# A minibinder against protein-glutamine glutaminase

The target is a protein-glutamine glutaminase from Eubacteriales, possibly a single domain of the full protein.

Target sequence: MDTIIGIGELGIIKNPGDRLITYALASCVAVTFYCQEPKVAGMIHVALPRKPDHIKDLRRPGYYAATGLPILMKALVSEYGCDLSRTRIHMIGGASSVRGRDVFNIGQRNTKQIKKILNSRGLGFNTDDLGGTLSRTVELELSKGEINICYHLMAV

The binding site consists mostly of loops and offers a mixture of hydrophobic side chains, charged groups and accessible backbone. A 67-residue minibinder meets it mainly through strands 4, 5 and 6.

Starting binder sequence: MASFRREGDEYVLEINGDRRIFTREQVDAALRAGGHVEFEWELSDGELVFVIVDFRDPSRLAVLPLD

This is the structural model for those sequences.
């Protein structure tokens, strides 16, 4: 079964043959978790690094790295028994916008915030697929923990 | 003041009285590509904002000014 992780969402899969899939990672960053024992995978599609002070919280918990990433990690540990120090973690996305001059640096800001959170917990992570100017689709399948990445021109 | 809402087959983004309409063709393309788009927009008063719109859930509108 495929579980689609939309912008600002997070999810966990535990059944053999299941996949986590997220689309349109431009400046957004996906953070993937693969735990082999117990066999569990998690994904979050982070849109922004932190909630701006003046915005009411009308968004899903995964929209902001500062709040959403800890929620997913806590669920993996508390509900599923994962040892995050033995969990394979990937950061994917964080591209520059091609529609403007990228003066907001959202991709870089997301990346920095996520690294700060992971580093503060002493966790290792893969960064091979960060940056660039292409949108990404990410698939993580549970059986072998394989990550497949497709690249696209950014949508209008 | 910002809003993002569906009106018929189109979506309308409004920020401080400035309007941007997403045609059915644009919405369909975005839905095939993940259901959301991001962009920078220079408003009529000269303010530059970063915008994320979500065609699957308009309540997830994000508008950030340059800080």
């Amino acid at each position: 079964m495929d579980t689609i992780i939309g912008i600002g969402e997070l999810g966990i899969i535990k059944n053999p043959g299941d996949r986590l899939i997220t689309y349109a990672l431009a400046s957004c960053v996906a953070v993937t978790f693969y735990c082999q024992e117990p066999k569990v995978a998690g994904m979050i599609h982070v849109a922004l690094p932190r909630k701006p002070d003046h915005i009411k919280d009308l968004r899903r918990p995964g929209y902001y790295a500062a709040t959403g990433l800890p929620i997913l990690m806590k669920a993996l540990v508390s509900e599923y028994g994962c040892d995050l120090s033995r969990t394979r973690i990937h950061m994917i996305g964080g591209a520059s916008s091609v529609r403007g001059r990228d003066v907001f640096n959202i991709g870089q800001r997301n990346t920095k915030q996520i690294k700060k959170i992971l580093n503060s917990r002493g966790l290792g992570f893969n960064t091979d697929d960060l940056g660039g100017t292409l949108s990404r689709t990410v698939e993580l399948e549970l059986s072998k923990g394989e990550i497949n990445i497709c690249y696209h021109l950014m949508a209008v | 003041m910002a809003s993002f809402r569906r009106e018929g087959d189109e979506y309308v983004l409004e920020i401080n009285g400035d309007r941007r309409i997403f045609t059915r063709e644009q919405v369909d393309a975005a839905l095939r590509a993940g259901g959301h788009v991001e962009f920078e927009w220079e408003l009529s008063d000269g303010e530059l904002v970063f915008v994320i719109v979500d065609f699957r859930d308009p309540s997830r509108l994000a508008v950030l000014p340059l800080d």

Every structure and outcome described here is computed, not measured. Each trial makes two replacements in the template, the best binder so far, and is compared with it. Because replacements come in pairs, their separate effects can only be inferred.

## Strands 4 to 6 and their neighboring loops

Trial 1, A62I+L64E, ranks lower than the starting design. On strand 6, I62 keeps alanine's contact with target Y63 and also reaches target L48. E64, however, only grazes target L48, against which leucine was seated. Putting a carboxylate beside this hydrophobic residue may cost more than the isoleucine adds.

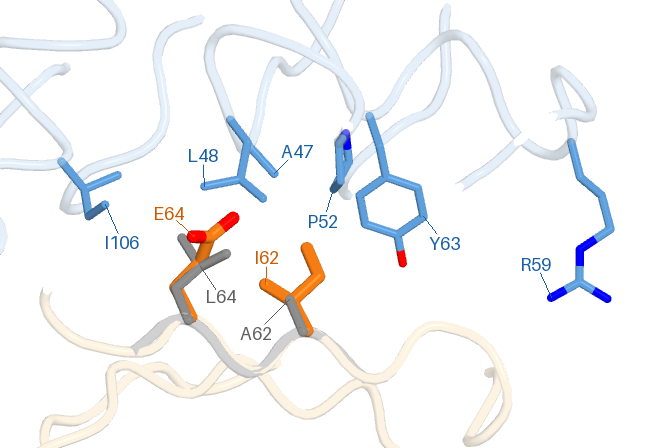
L64E and A62I near target L48 and Y63, with old side chains in gray, new ones in orange and target residues in blue. Throughout, dashed lines are the polar contacts of just the one model drawn; the text counts only contacts that most of the models share.

In trial 2, E38A+L66N, the modelled interface deteriorates. Binder E38, on strand 4, lies against target A26 and S27 and hydrogen-bonds to the serine, including its backbone. Alanine has no polar side chain to do this. On strand 6, N66 retains leucine's contact with target F104 but loses target V103.

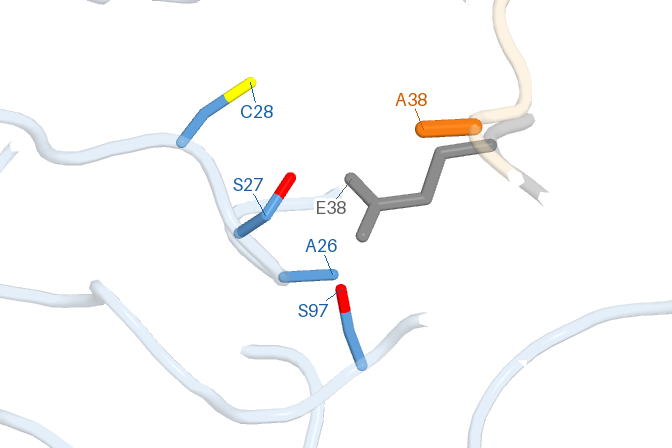
E38A beside target A26, S27 and C28.

Trial 3, G34F+F50L, ranks far lower, and no reliable binding arrangement emerges. In the template, binder G34 sits in a loop skimming target Y23 and A24, while F50 on strand 5 rests against target F104 and I106. Crowding at position 34 or a smaller hydrophobic surface at 50 could be responsible.

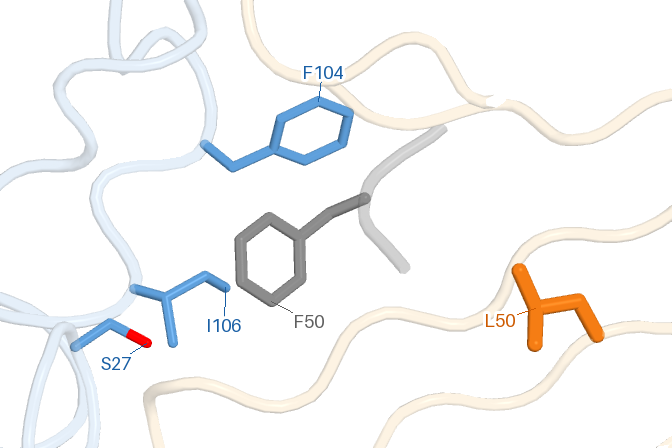
F50L with target S27, F104 and I106, the variant overlaid on the earlier design's pose.

Trial 4, F50L+L61Q, also underperforms by a large margin in silico, leaving the binder's placement uncertain. Binder L61 is a loop residue with no persistent target contact. Suspicion falls on the repeated F50L, although glutamine could disturb the binder's own structure.

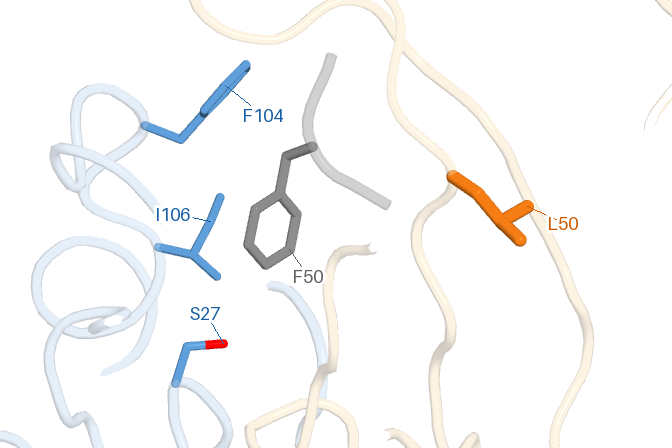
F50L in the variant superposed on the earlier pose, near target F104 and I106.

Trial 5, V37M+V49S, ranks about level with the template, which is retained. Binder V37 on strand 4 touches target V156, and V49 on strand 5 brushes target F104. Neither new side chain holds a lasting contact, suggesting that these peripheral interactions contribute little.

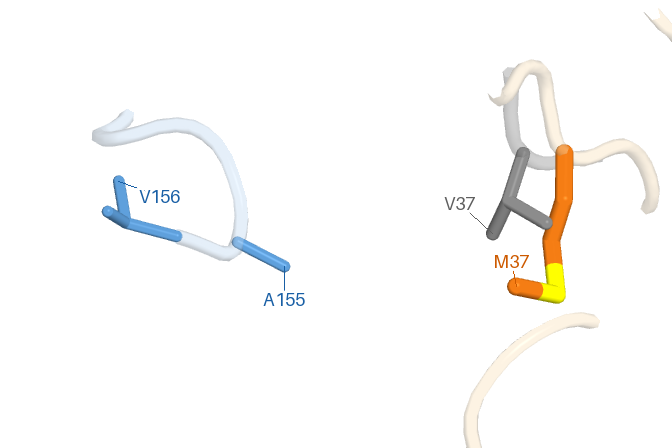
V37M near target A155 and V156.

## The loop at binder positions 60 and 61

Trial 6, F50L+R60Q, leaves the ranking essentially unchanged and is not carried forward. Binder R60 forms a salt bridge with target E9 but also sits close to the like-charged target R60. Neutral Q60 gives up the bridge, keeps a hydrogen bond to the backbone of target I7 and forms one with target R60. L50 contacts target L48 and I106 as the binder repositions, and binder H36 loses its bond to target A24. Leucine at 50 is therefore tolerated in some settings, perhaps here because relief of repulsion offsets the losses.

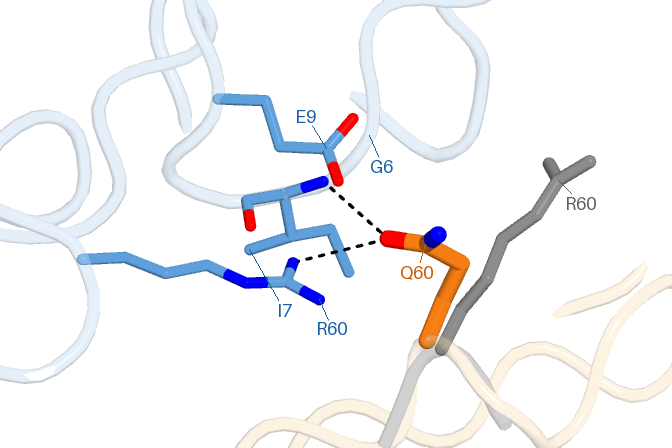
R60Q among target G6, I7, E9 and R60, with the old binder overlaid on the new pose.

With G34L+L61Y, trial 7 ranks far lower and yields no dependable model of the complex. Neither original loop residue makes substantial target contact, so lost contacts do not explain this. Glycine permits backbone angles that other residues disfavor, and the loop at 34 may need that freedom.

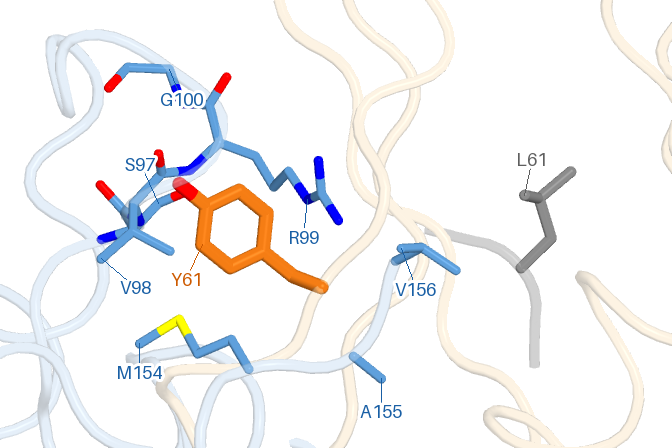
L61Y near target S97 to G100 and M154 to V156, the variant placed on the earlier design's pose.

## The strands facing target I7, S27 and L48

Trial 8, I52V+L64M, is predicted to bind much more weakly. On strand 5, the shorter V52 touches target I7 where isoleucine touched target L48. M64 keeps target L48 and extends to target A47 and Y63. These contacts offer no clear reason for so large a decline.

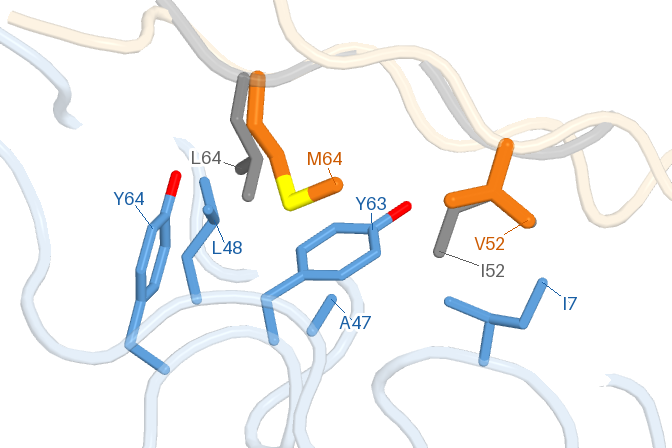
L64M and I52V with target I7, A47, L48 and Y63, the old binder superposed on the new pose.

The modelled interface deteriorates sharply in trial 9, E38D+L64F. Aspartate, one carbon shorter than glutamate, still hydrogen-bonds to target S27 but loses the bond to its backbone. F64 spreads across target L48, Y63 and Y64. The binder settles differently, breaking the bond from its H36 to target A24 and separating its F50 from target F104. The new aromatic contacts apparently do not compensate.

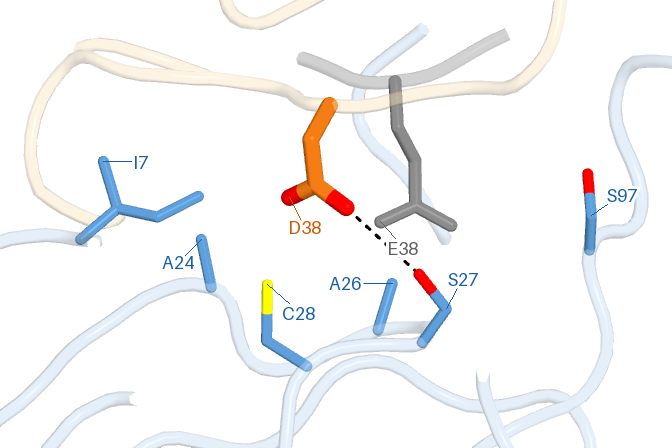
E38D near target I7, A26 and S27.

Trial 10, H36L+E38D, likewise ranks far lower. On strand 4, leucine preserves histidine's contact with target I7 but cannot donate a side-chain hydrogen bond to the backbone of target A24. D38 makes only glancing contacts. The binder moves, and its F50 leaves target F104 and I106. Together, H36 and E38 may hold the sheet in register with the target.

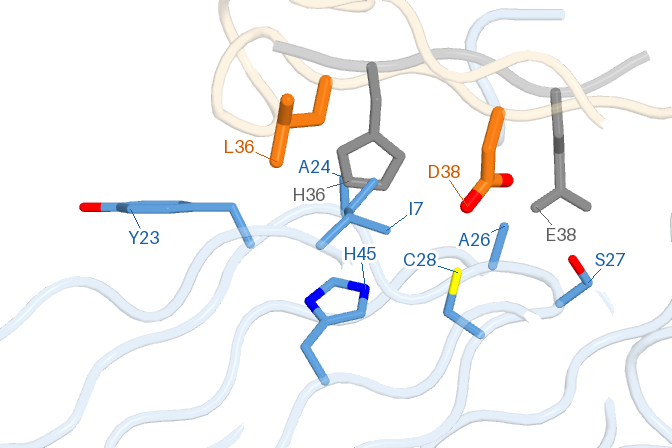
E38D and H36L beside target I7, A24 and S27.

## The loop facing target E9, R59 and R60

Trial 11, V49P+R60A, underperforms in silico. A60 sheds arginine's repulsion but also its bonds to target I7, E9 and Y63, although binder R56 takes over the salt bridge with target E9. P49 brushes target F104, as valine did, yet binder E40 and L48 lose contact with that ring. Proline lacks a backbone NH and may distort strand 5.

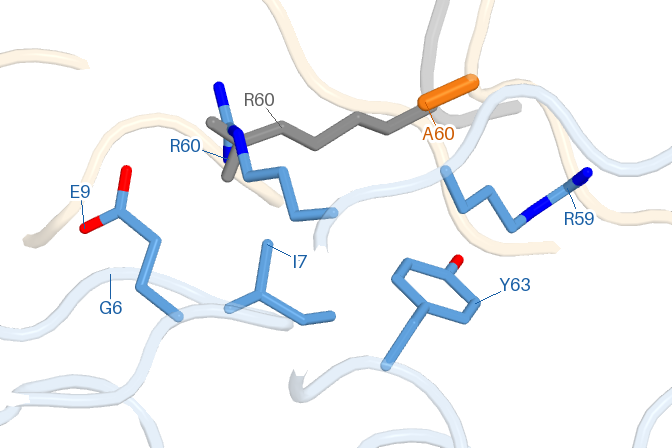
R60A with target I7, E9, R59, R60 and Y63.

Trial 12, R60D+P65I, ranks higher, and both replacements enter the template. The charge reversal exchanges a repulsion with target R60 for a salt bridge with target R59. Binder R56 pairs with target E9 and touches target G6, while binder D54 meets target I7. I65 makes only light contacts, with target P52 and H54, but may suit strand 6 better than proline. Better charge matching is a plausible, though not isolated, cause.

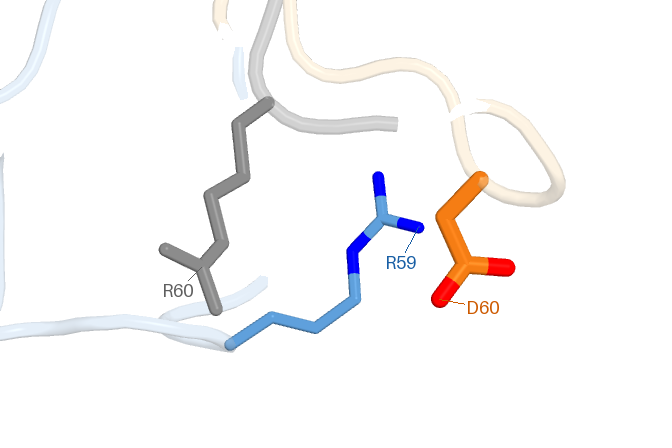
R60D beside target R59, with the old binder laid over the new pose.

## Helix 1 and the sheet

Trial 13, E38P+L64R, ranks far below the new template, with no trustworthy placement of the binder. Proline removes the carboxylate that bonded to target S27 and fits poorly in a strand. Arginine brings charge where leucine lay against target L48 and Y63. Either could be disruptive.

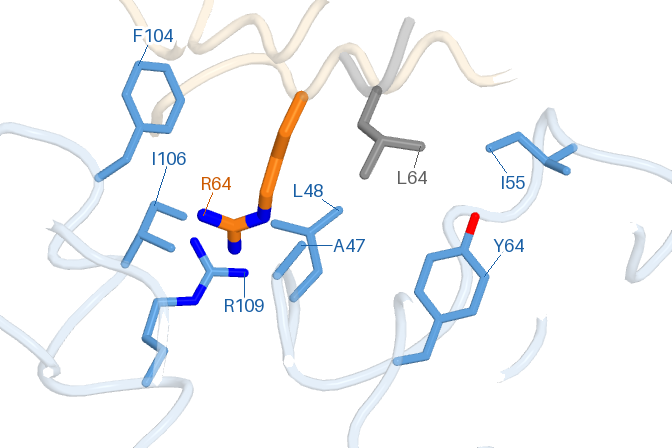
L64R near target L48, Y64 and R109, the variant overlaid on the earlier design's pose.

For trial 14, A33Q+F39Q, weaker binding is predicted. Position 33 in helix 1 still skims target Y23 and A24, and position 39 on strand 4 still touches target R99. The contacts leave the result unexplained, though losing phenylalanine might loosen the binder's fold.

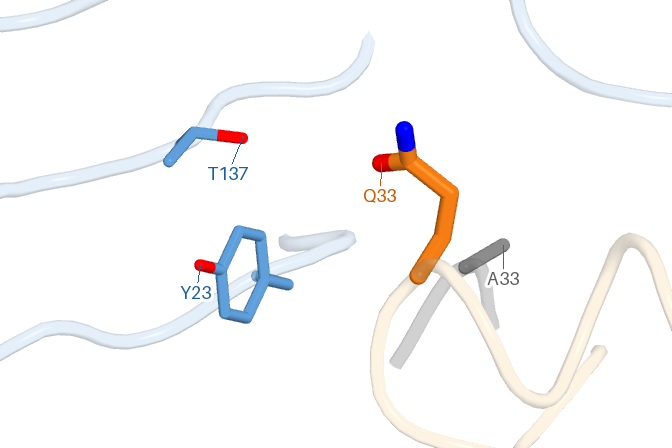
A33Q near target Y23 and T137.

Trial 15, L64Y+I65A, ranks lower. Y64 leaves leucine's partners, target L48 and Y63, for target F104, I106 and R109, hydrogen-bonding to the arginine. A65 hardly engages the target. Binder D54 and R56 lose contact with target I7 and G6, respectively, so gains on one side of the site may come at the other's expense.

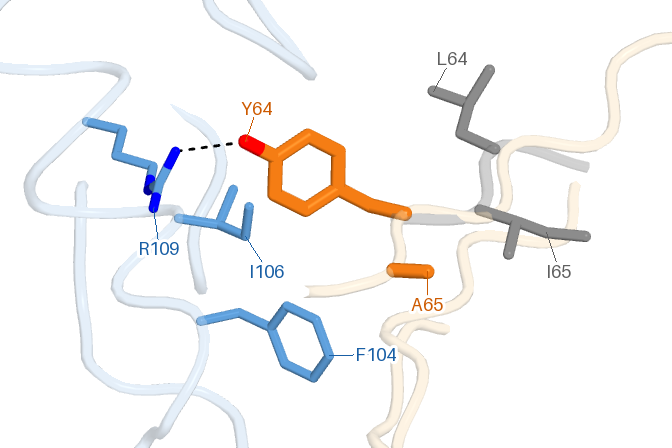
L64Y and I65A with target F104, I106 and R109, the old binder superposed on the new pose.

Trial 16, F50L+R56M, underperforms severely in silico and gives no convincing bound arrangement. Methionine cannot reproduce binder R56's salt bridge with target E9 or an arginine's hydrogen bonding to the backbone of target I7. F50L simultaneously shrinks the side chain facing target F104 and I106, so both polar and hydrophobic support may suffer.

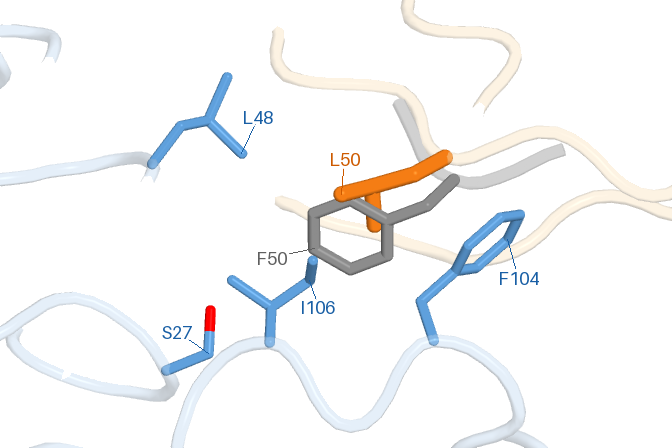
F50L among target S27, L48, F104 and I106.

## The surfaces facing target F104 and Y63

In trial 17, E40I+A62V, the modelled interface improves, and the pair is carried forward. Binder E40, on strand 4, hydrogen-bonds to the backbone of target V103 but lies near the similarly charged target D102. Isoleucine sacrifices the bond, removes the repulsion and keeps contact with target F104. V62 rests against target R60 and Y63, where alanine only brushed the tyrosine. Both β-branched residues suit strands, and either may account for the gain.

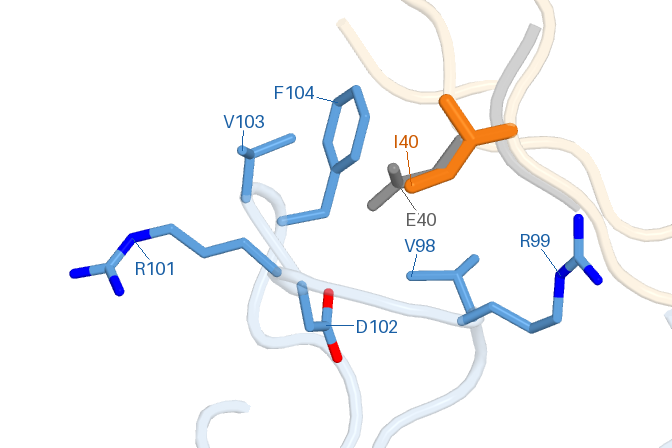
E40I beside target D102, V103 and F104.

Trial 18, Q26E+L48E, performs about the same in silico, so the template stands. Binder position 26, in helix 1, stays clear of the target. On strand 5, E48 keeps leucine's contact with target F104 and adds a salt bridge with target R101. An exposed ion pair may gain little once the cost of displacing water is paid.

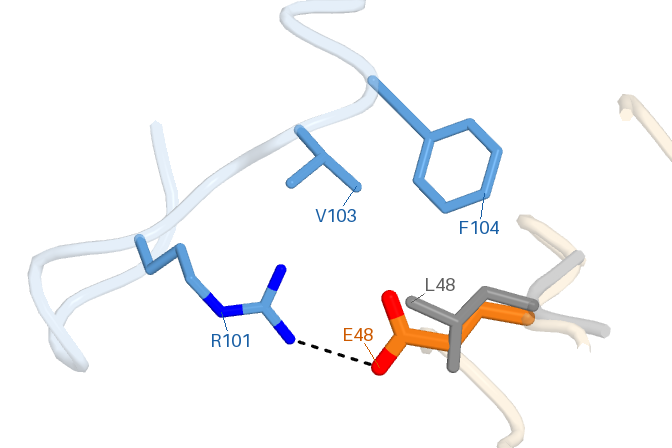
L48E near target R101, V103 and F104.

Trial 19, A33P+L66P, ranks lower. P33 remains marginal, just reaching target Y23. P66 contacts target V103 and F104, whereas leucine now lies against target L48 and P52. The binder shifts, its D54 losing target I7 and Y63 and its R56 losing target G6. Proline's backbone constraints may cause the displacement.

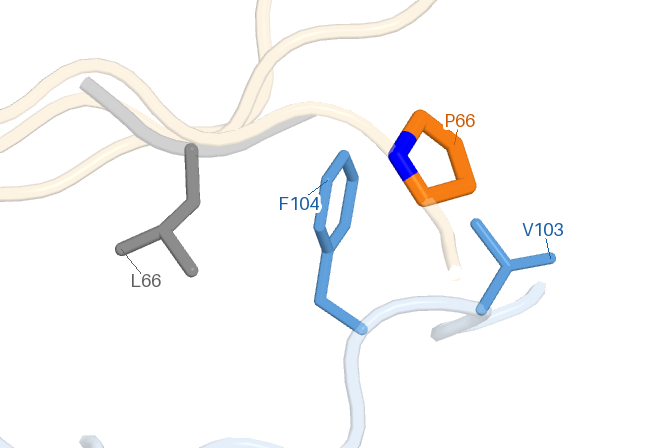
L66P with target V103 and F104, the old binder overlaid on the new pose.

## The complete interface

The best design comes from trial 17 and carries E40I+R60D+A62V+P65I. It ranks far higher than the start, and its interface is predicted with confidence.

Final binder sequence: MASFRREGDEYVLEINGDRRIFTREQVDAALRAGGHVEFIWELSDGELVFVIVDFRDPSDLVVLILD

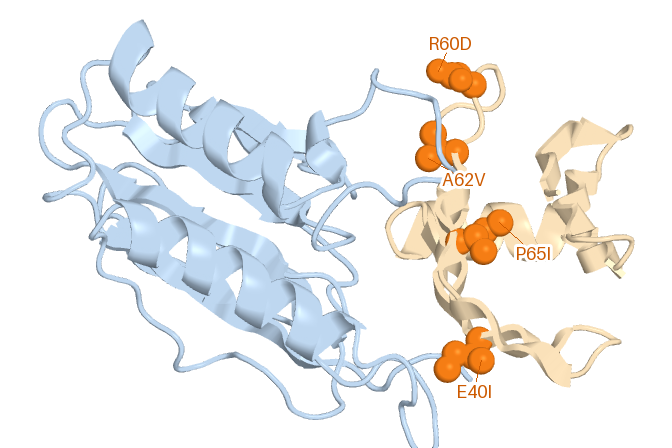
The final complex, with the target in pale blue, the binder in pale orange and side chains that differ from the start as orange spheres.

The predictions favor a sheet that combines precise polar contacts with hydrophobic cover. Binder H36 and E38 supply hydrogen bonds to the backbone of target A24 and S27, and glutamate's length appears to matter. Binder I40 and F50 meet target F104, with F50 also covering target I106. Binder V62, L64 and L66 lie across the surface formed by target L48, P52 and Y63, while binder I52 and D54 meet target I7. Isoleucine at binder position 65 accompanies a backbone hydrogen bond to target H54.

The favored charges are complementary: arginine at binder position 56 for target E9, aspartate at 60 for target R59 and R60, and a nonpolar residue at 40 near target D102.

With the caution that every replacement had a partner, the predictions argue against bulky residues at binder position 34, shortening E38, exchanging L64 for charged or larger side chains, and introducing proline into the strands. Leucine at 50 is risky, though tolerated once. Added contacts seem useful only when the existing ones stay aligned.